Target, an SCP2 domain-containing protein from Nitrospirota: MKPTTIGEFFQSLPASLDRDAAEDVTVVYQFDLSGTQGGQYSVQVKDGACTVQAGAHADPQVTISMAGDDCLKLLNGKLNVPASVMTGRLRVSGDMGLAMQLKSLFPTLGA

Starting nanobody, numbered sequentially along the chain: QVQLQESGGGLVQAGGSLRLSCAASGNISSIYIMGWYRQAPGKEREFVAAIARDGGTYYADSVKGRFTISRDNAKNTVYLQMNSLKPEDTAVYYCASQQKEYWGQGTQVTVSS

In silico complex, binder last:
Amino acid sequence: MKPTTIGEFFQSLPASLDRDAAEDVTVVYQFDLSGTQGGQYSVQVKDGACTVQAGAHADPQVTISMAGDDCLKLLNGKLNVPASVMTGRLRVSGDMGLAMQLKSLFPTLGA
Amino acid sequence: QVQLQESGGGLVQAGGSLRLSCAASGNISSIYIMGWYRQAPGKEREFVAAIARDGGTYYADSVKGRFTISRDNAKNTVYLQMNSLKPEDTAVYYCASQQKEYWGQGTQVTVSS
Repeated sequence: MKPTTIGEFFQSLPASLDRDAAEDVTVVYQFDLSGTQGGQYSVQVKDGACTVQAGAHADPQVTISMAGDDCLKLLNGKLNVPASVMTGRLRVSGDMGLAMQLKSLFPTLGA
Repeated sequence: QVQLQESGGGLVQAGGSLRLSCAASGNISSIYIMGWYRQAPGKEREFVAAIARDGGTYYADSVKGRFTISRDNAKNTVYLQMNSLKPEDTAVYYCASQQKEYWGQGTQVTVSS
């Protein structure tokens, strides 16, 4: 499924979790998106499962910040993740190693 | 603290080659992406190439096919092999880490016609 809005993306995200990659992983990702496709979403991975909530989590291990329109482009394969991180178009606060693990946890990102 | 140290710049004739090196030292365990920017006189600093710890590479269109970025993780060193150099490649080349957090001091590359 190729989402056309940020809400559609986050609604579909739990179903895309690679459960083998999520084994023994405990992490909260916070997405802070700006602009017209903006919003705040937290993604919790724990016990081989993923839950998504709108809003800000009190204690995320990783915060990912970017324009919401850029996030949609990235999710549709129109932006390269490492290049976006290199240039600051996608900003990461917290554990960069856990941020880089997102692709393993959700292998359909950018497909 | 992270230090980035460039080397390998110099003067070369058009069509020639140079290899730049960037050695990283200090608290480098959190650095997953390194790369190169360049700045020609009177111009803004522009992205050239980047390499991720897993070996993924990314190039600006203007250098694609001529430049190759590589990484030696054991030496914490990133290389930029620059082939088929043109006068418009003349610039100060800067090594940088992800999110432009750390920068080297730059190394001059001059390509004569």

All structures and effects on binding below were computed predictions, not measurements.

## Trial 1: Positions 35 and 96

With Gly35Lys and Ala96Tyr, the binder was predicted to end up binding far worse. Gly35 in CDR1 and Ala96 in CDR3 had only grazed the target's Met86, and the variant could not be placed reliably. Two large side chains may have crowded a space suited to small ones.

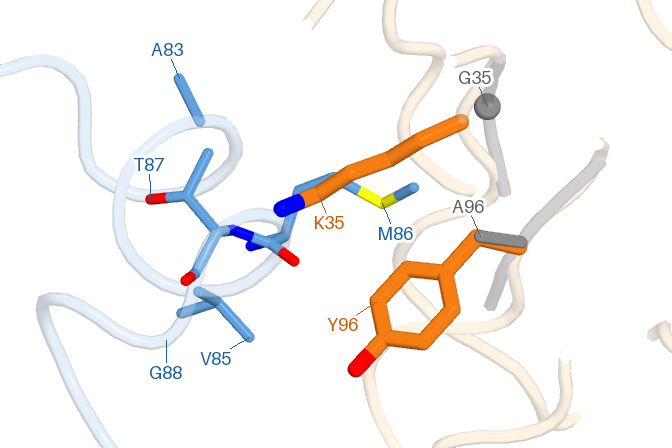
Gly35Lys and Ala96Tyr overlaid on the earlier pose near target Met86, with old side chains gray, new ones orange and target residues blue. Dashes in these pictures mark polar contacts in a single prediction; the text counts only contacts that most of the models share.

## Trial 2: Positions 30 and 33

Where Ser30Arg and Ile33Met were made in CDR1, predicted affinity slipped. Ser30 had skimmed target Met96, while Ile33 had rested against the helical Pro82, Val85 and Met86. Flexible methionine might fit that patch less snugly, but no dependable pose emerged, and either substitution could have been responsible.

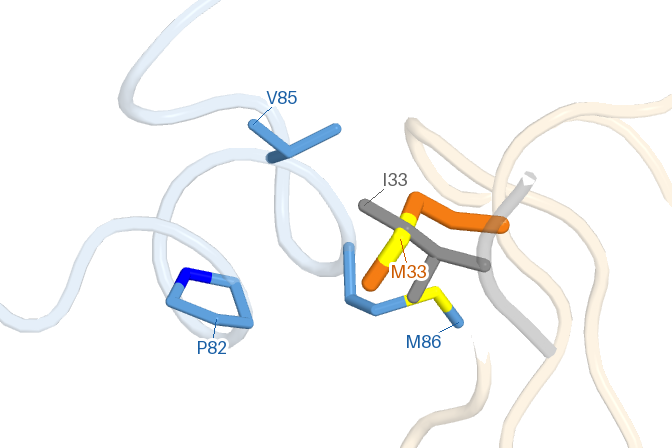
Ile33Met with target Pro82, Val85 and Met86.

## Trial 3: Positions 32 and 50

Following Tyr32Phe and Ala50Ile, the modelled complex showed impaired binding. Tyr32 in CDR1 had lain against target Met96, Gly97 and Met100, and Ala50 in CDR2 against Met86. The variant's position was uncertain, so the lost hydroxyl and the added bulk both remained possible causes.

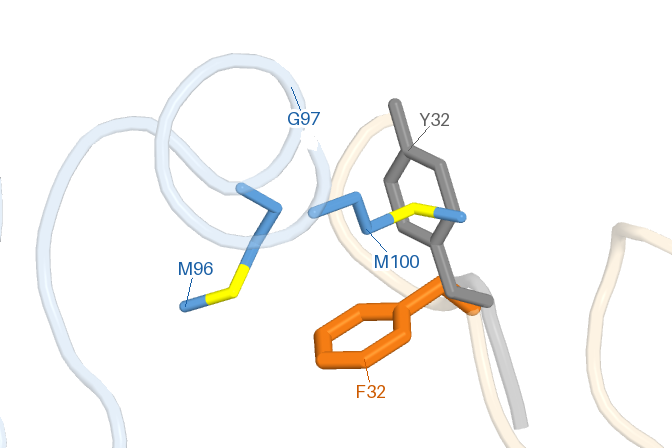
Tyr32Phe with target Met96, Gly97 and Met100.

## Trial 4: Position 56

Gly56Glu was predicted to favor complex formation. In CDR2, glycine had made no lasting contact, whereas glutamate hydrogen-bonded to target Asn80, leaned on Pro82 and formed a salt bridge with Lys103. Its carboxylate plausibly suited these polar neighbors of the hydrophobic patch. Target Pro82 also exchanged the binder's Tyr58 for Ala52 as a partner. This variant became the incumbent.

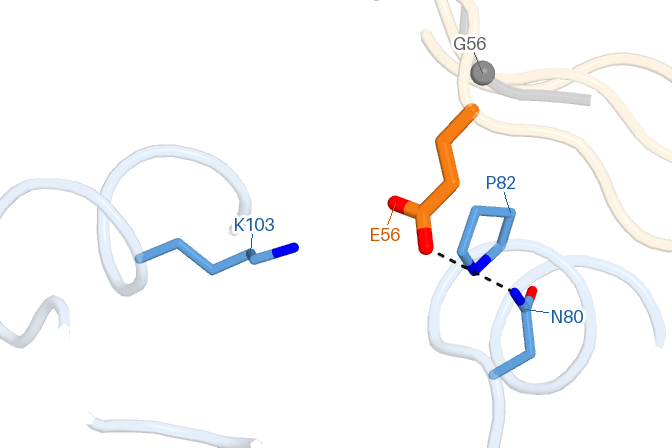
Gly56Glu with target Asn80, Pro82 and Lys103.

## Trial 5: Positions 33 and 57

Bearing Ile33Asn and Thr57Val, the binder was predicted to bind much less strongly. Ile33 had covered target Pro82, Val85 and Met86, while Thr57 in CDR2 had only brushed Asn80. No trustworthy pose remained. A polar amide would be a poor partner for that nonpolar patch, although its effect was not isolated.

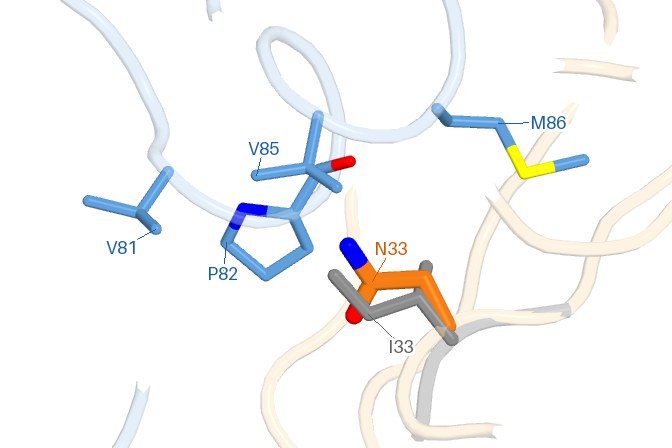
Ile33Asn overlaid on the earlier pose, with target Val81, Pro82, Val85 and Met86.

## Trial 6: Positions 57 and 99

The Thr57Ala and Gln99Asn variant lost much of its predicted affinity. Thr57 had scarcely met the target, but Gln99 in CDR3 had nestled against target Val85, Val92 and Met96, hydrogen-bonding to the backbones of both valines. Asparagine, one carbon shorter, may have failed to reach the strand at Val92, though the variant had no reliable pose to show it.

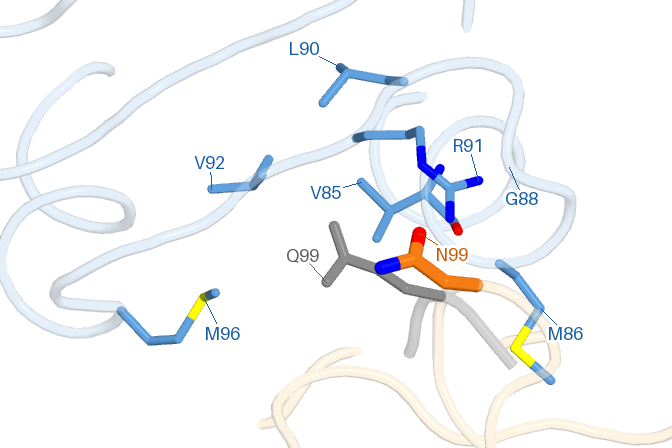
Gln99Asn with surrounding target residues, including Val85, Val92 and Met96.

## Trial 7: Positions 97 and 98

As for Ser97Leu and Gln98Val, the binder ended up binding far worse in the prediction. In CDR3, Ser97 had lightly touched target Met86 and Gln98 had pressed against Met96. The variant could not be positioned with confidence; the branched replacements may have disturbed the loop's shape.

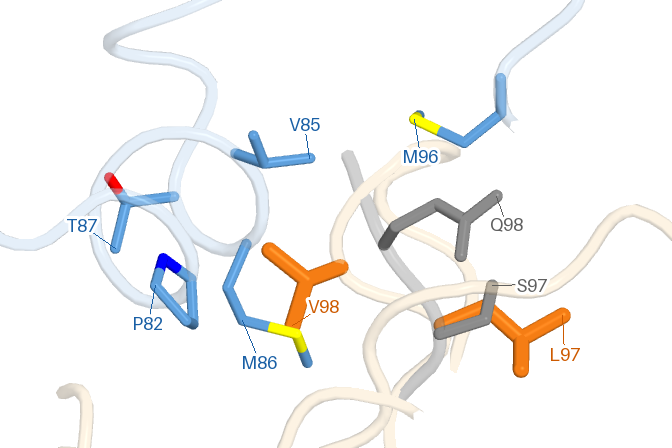
Ser97Leu and Gln98Val overlaid on the earlier pose near target Val85, Met86 and Met96.

## Trial 8: Positions 30 and 58

Where Ser30Gly and Tyr58Phe were made, predicted affinity climbed. Position 30 still only grazed target Met96, and the CDR2 ring at 58 still lay against Asn80 and Ala83. The binder's Ala50 gained contact with target Pro82, while Gln99 lost its backbone bond to target Val85. These shifts did not clearly explain the gain. Both substitutions entered the incumbent.

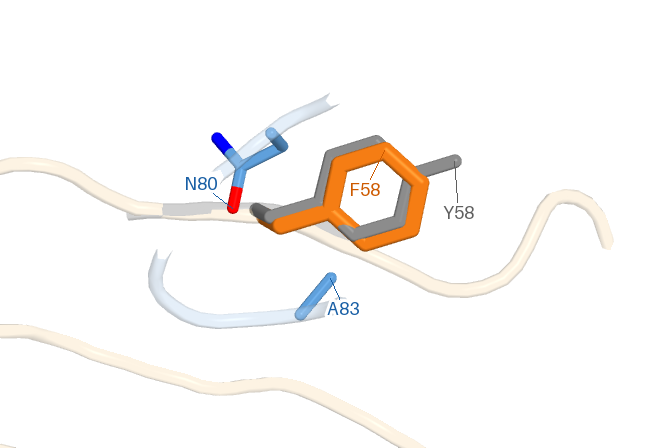
Tyr58Phe with target Asn80 and Ala83.

## Trial 9: Positions 56 and 98

Following Glu56Gly and Gln98Leu, the modelled complex showed severely impaired binding. Glu56 had engaged target Asn80 and Pro82, and Gln98 had met Met96; the variant lacked a credible pose. Undoing the gain of trial 4 probably contributed, leaving leucine's share unknown.

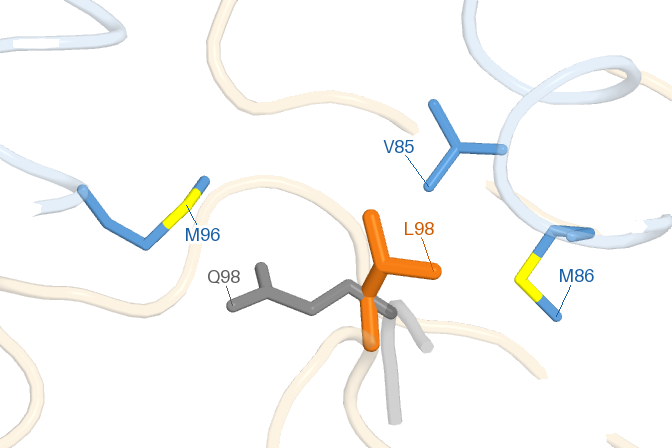
Gln98Leu with target Val85, Met86 and Met96.

## Trial 10: Position 30

Gly30Tyr was predicted to disfavor complex formation. Like glycine, tyrosine hardly reached target Met96, and the binder's Gln99 regained its backbone bond to target Val85. The contacts did not account for the decline, though glycine may have suited the shape of CDR1 better.

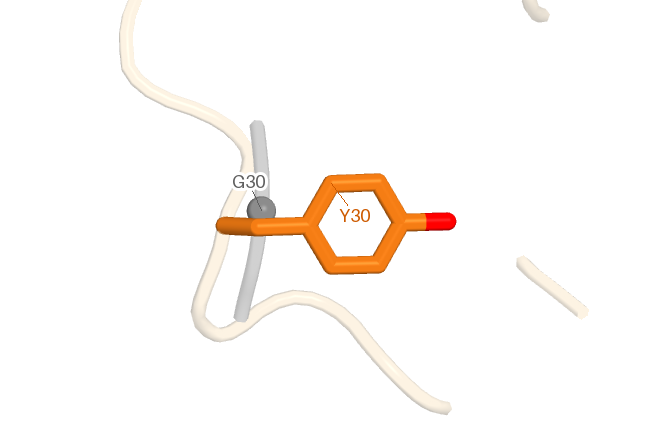
Gly30Tyr, with no target residue near enough to be drawn.

## Trial 11: Positions 30 and 57

Bearing Gly30Ala and Thr57Gln, the binder was expected to bind far less strongly. Position 30 stayed marginal, but Gln57 lacked the backbone hydrogen bond that Thr57 had by then made to target Asn80, and Glu56 lost its bond there too. The binder's Gln98 and Gln99 left target Met96, making new contacts at Val85 and Met86. Loosening at Asn80 and Met96 may have outweighed those additions.

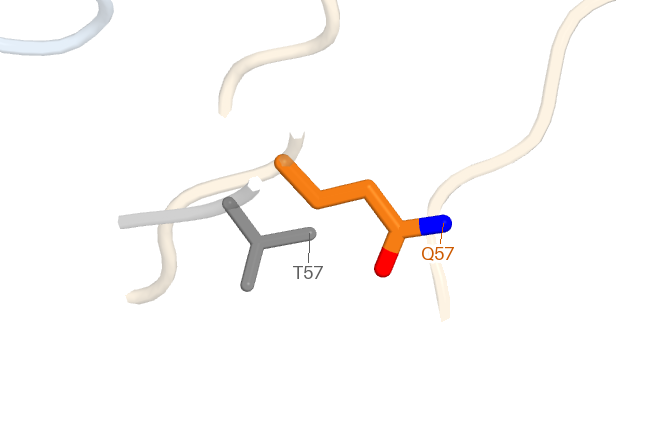
Thr57Gln, with no target residue close enough to appear.

## Trial 12: Position 58

The Phe58Arg variant lost a great deal of predicted affinity. Arginine still lay against target Asn80 and Ala83. The binder's Ala50 left target Pro82, while Gln99 bonded to target Val85 and Lys100 met target Thr87. Contacts alone explained little; a flexible, charged chain presumably covered this surface less well than an aromatic ring.

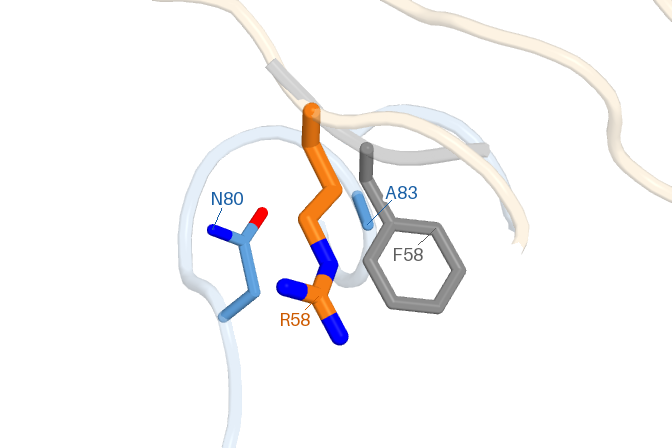
Phe58Arg with target Asn80 and Ala83.

## Trial 13: Position 52

With Ala52Ile in CDR2, the binder was predicted to end up binding worse. Alanine had just touched target Pro82, whereas isoleucine pressed on Pro82 and Met100. The binder's Phe58 also reached that proline, but Ala50 and Glu56 left it, and Thr57 lost its bond to target Asn80. The added bulk seemed to displace its neighbors.

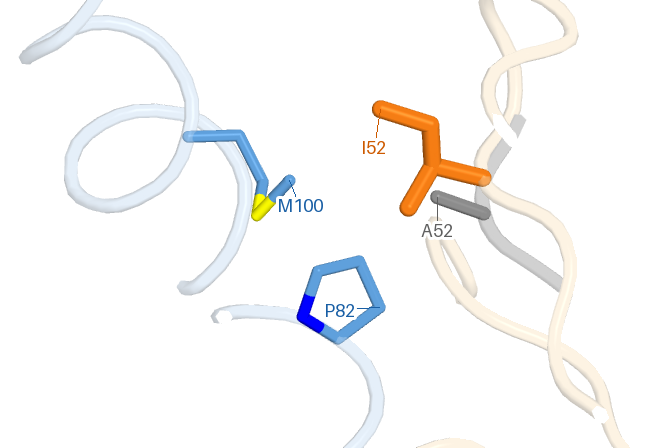
Ala52Ile with target Pro82 and Met100.

## Trial 14: Positions 32 and 33

Where Tyr32Phe and Ile33Val were made, predicted affinity fell sharply. Phe32 kept target Met96 and Met100 but traded Gly97 for Val85, and Val33 kept isoleucine's partners. The binder's Arg53 and Gln98 gained contacts, yet Tyr37 lost its hydrogen bond to the target's Met86 backbone, Phe47 left target Thr87, and Glu56 lost its bond to target Asn80. Trimming both side chains may have reseated the binder.

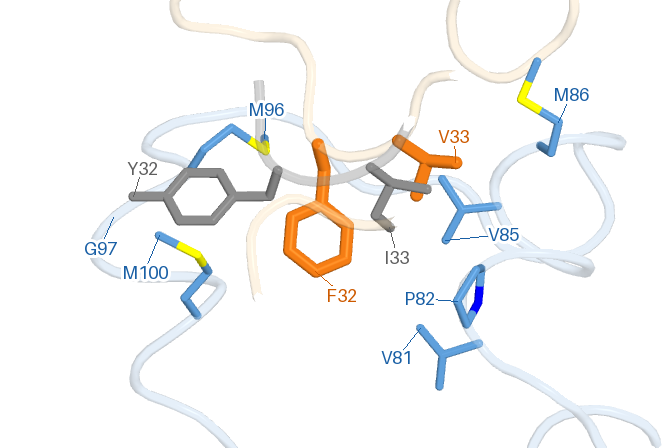
Tyr32Phe and Ile33Val with target residues including Pro82, Val85, Met86, Met96 and Met100.

## Trial 15: Positions 98 and 99

Following Gln98Glu and Gln99Asn, predicted binding was greatly impaired. Both glutamines had contacted target Met96, and Gln99 had also engaged Val85 and Val92. No reliable pose was found. The result echoed trial 6, although a charge beside the nonpolar methionine could also have been costly.

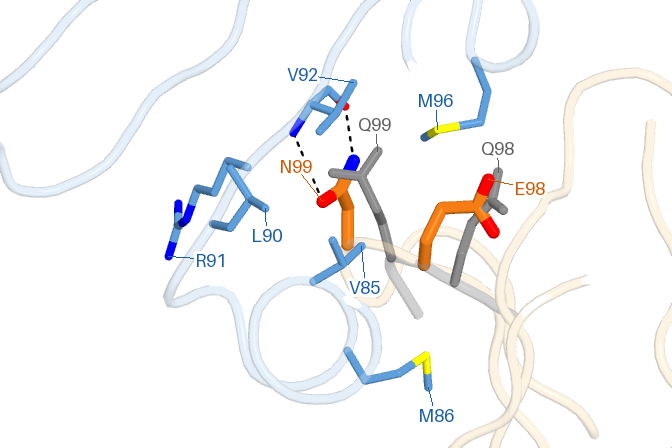
Gln98Glu and Gln99Asn with target residues including Val85, Val92 and Met96.

## Trial 16: Positions 58 and 96

Phe58Tyr with Ala96Phe was predicted to strongly disfavor complex formation. Phe58 had covered target Asn80 and Ala83, and Ala96 had skimmed Met86; the variant's placement was unresolved. Since earlier designs had accommodated Tyr58, bulk at 96 was the likelier cause.

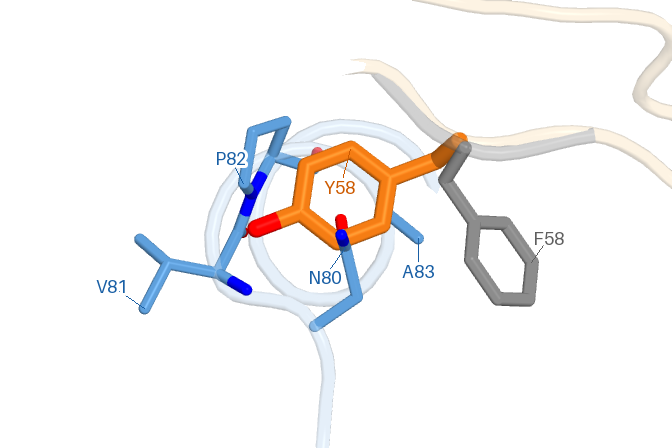
Phe58Tyr overlaid on the earlier pose, with target Asn80, Val81, Pro82 and Ala83.

## Trial 17: Position 96

Bearing Ala96Glu, the binder was predicted to bind far less strongly. Alanine's light touch on target Met86 gave way to no dependable pose. This substitution stood alone and, together with the tyrosine and phenylalanine variants, suggested that the position had little room, with charge perhaps an added penalty.

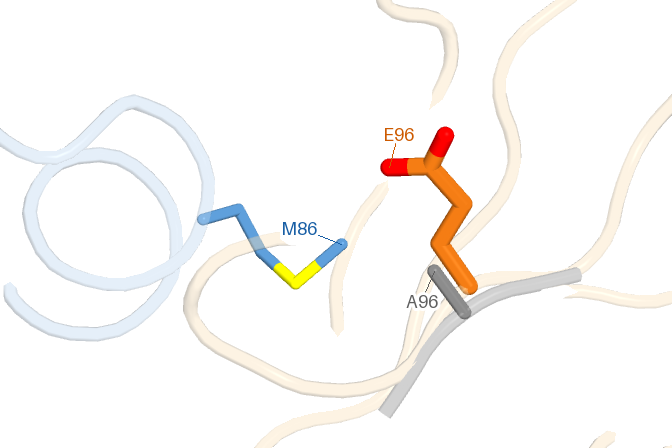
Ala96Glu with target Met86.

## Trial 18: Positions 57 and 58

The Thr57Ser and Phe58Trp variant gained predicted affinity. Serine kept the backbone bond to target Asn80, and tryptophan lay on Asn80 and Ala83, perhaps covering them more fully. The binder's Ile33 reached target Met100, Phe47 reached target Ala83, and Gln99 recovered its bond to target Val85. Tyr37 stopped packing against target Met86, and Glu56 lost its Asn80 bond. Both substitutions joined the incumbent, their separate contributions unknown.

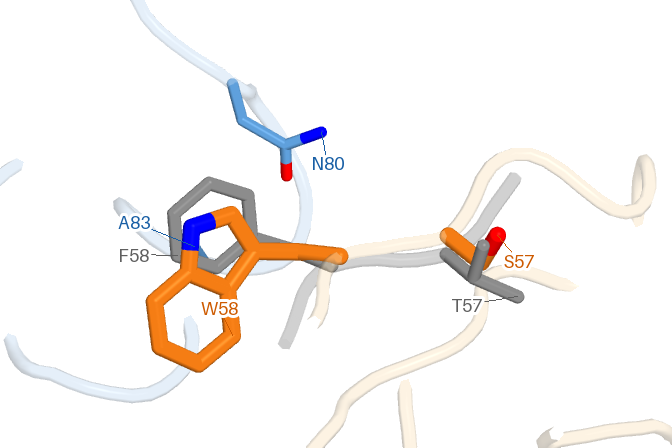
Thr57Ser and Phe58Trp with target Asn80 and Ala83.

## Trial 19: Position 33

As for Ile33Val, the binder ended up with worse predicted binding. Valine retained target Pro82, Val85 and Met86 but fell short of Met100. Despite new contacts from the binder's Tyr37, Ala50 and Arg53, Tyr32 left target Gly97, Tyr37 lost its bond to target Met86, and Asp54 lost its salt bridge to target Lys103. Isoleucine's extra carbon apparently helped seat the interface.

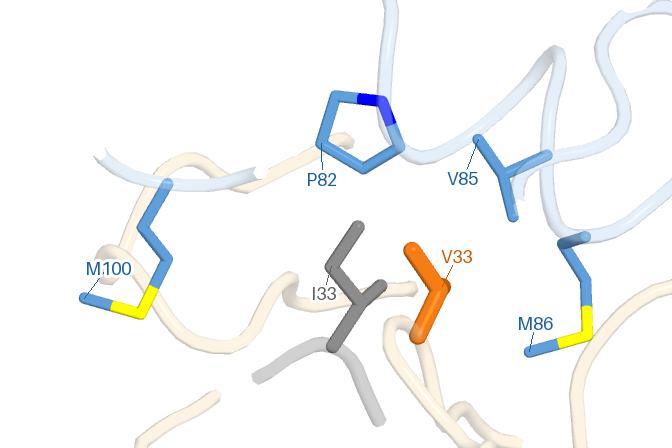
Ile33Val with target Pro82, Val85, Met86 and Met100.

## What the predictions favored

The best design came from trial 18 and carried Ser30Gly, Gly56Glu, Thr57Ser and Tyr58Trp. It had a confidently modelled interface and was predicted to bind far better than the starting nanobody.

Final sequence: QVQLQESGGGLVQAGGSLRLSCAASGNISGIYIMGWYRQAPGKEREFVAAIARDGESWYADSVKGRFTISRDNAKNTVYLQMNSLKPEDTAVYYCASQQKEYWGQGTQVTVSS

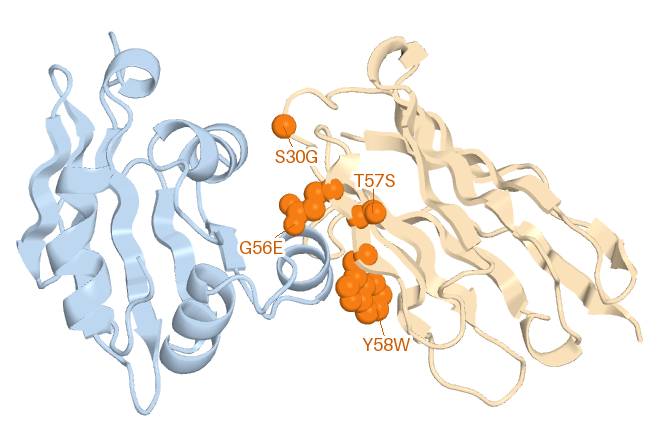
The final complex, with the target pale blue, the binder pale orange and side chains differing from the start as orange spheres.

The predictions favored nonpolar cover for the target's helical patch of Pro82, Val85, Met86, Met96 and Met100, supplied largely by the binder's Tyr32, Ile33 and framework Phe47. Polar contacts accompanied it: the binder's Gln99 bonded to the backbones of target Val85 and Val92, and Tyr37 to that of Met86. In CDR2, they favored acidic Glu56, which joined Asp54 opposite target Lys103, a small hydroxyl-bearing residue at 57, and an aromatic ring at 58 over target Asn80 and Ala83.

Single substitutions argued against tyrosine at binder position 30, shortening Ile33, bulk at 52, arginine at 58 and glutamate at 96. Paired substitutions suggested, less firmly, keeping Gly35, Ala50, Ala96 and Ser97 small and retaining both glutamines at 98 and 99.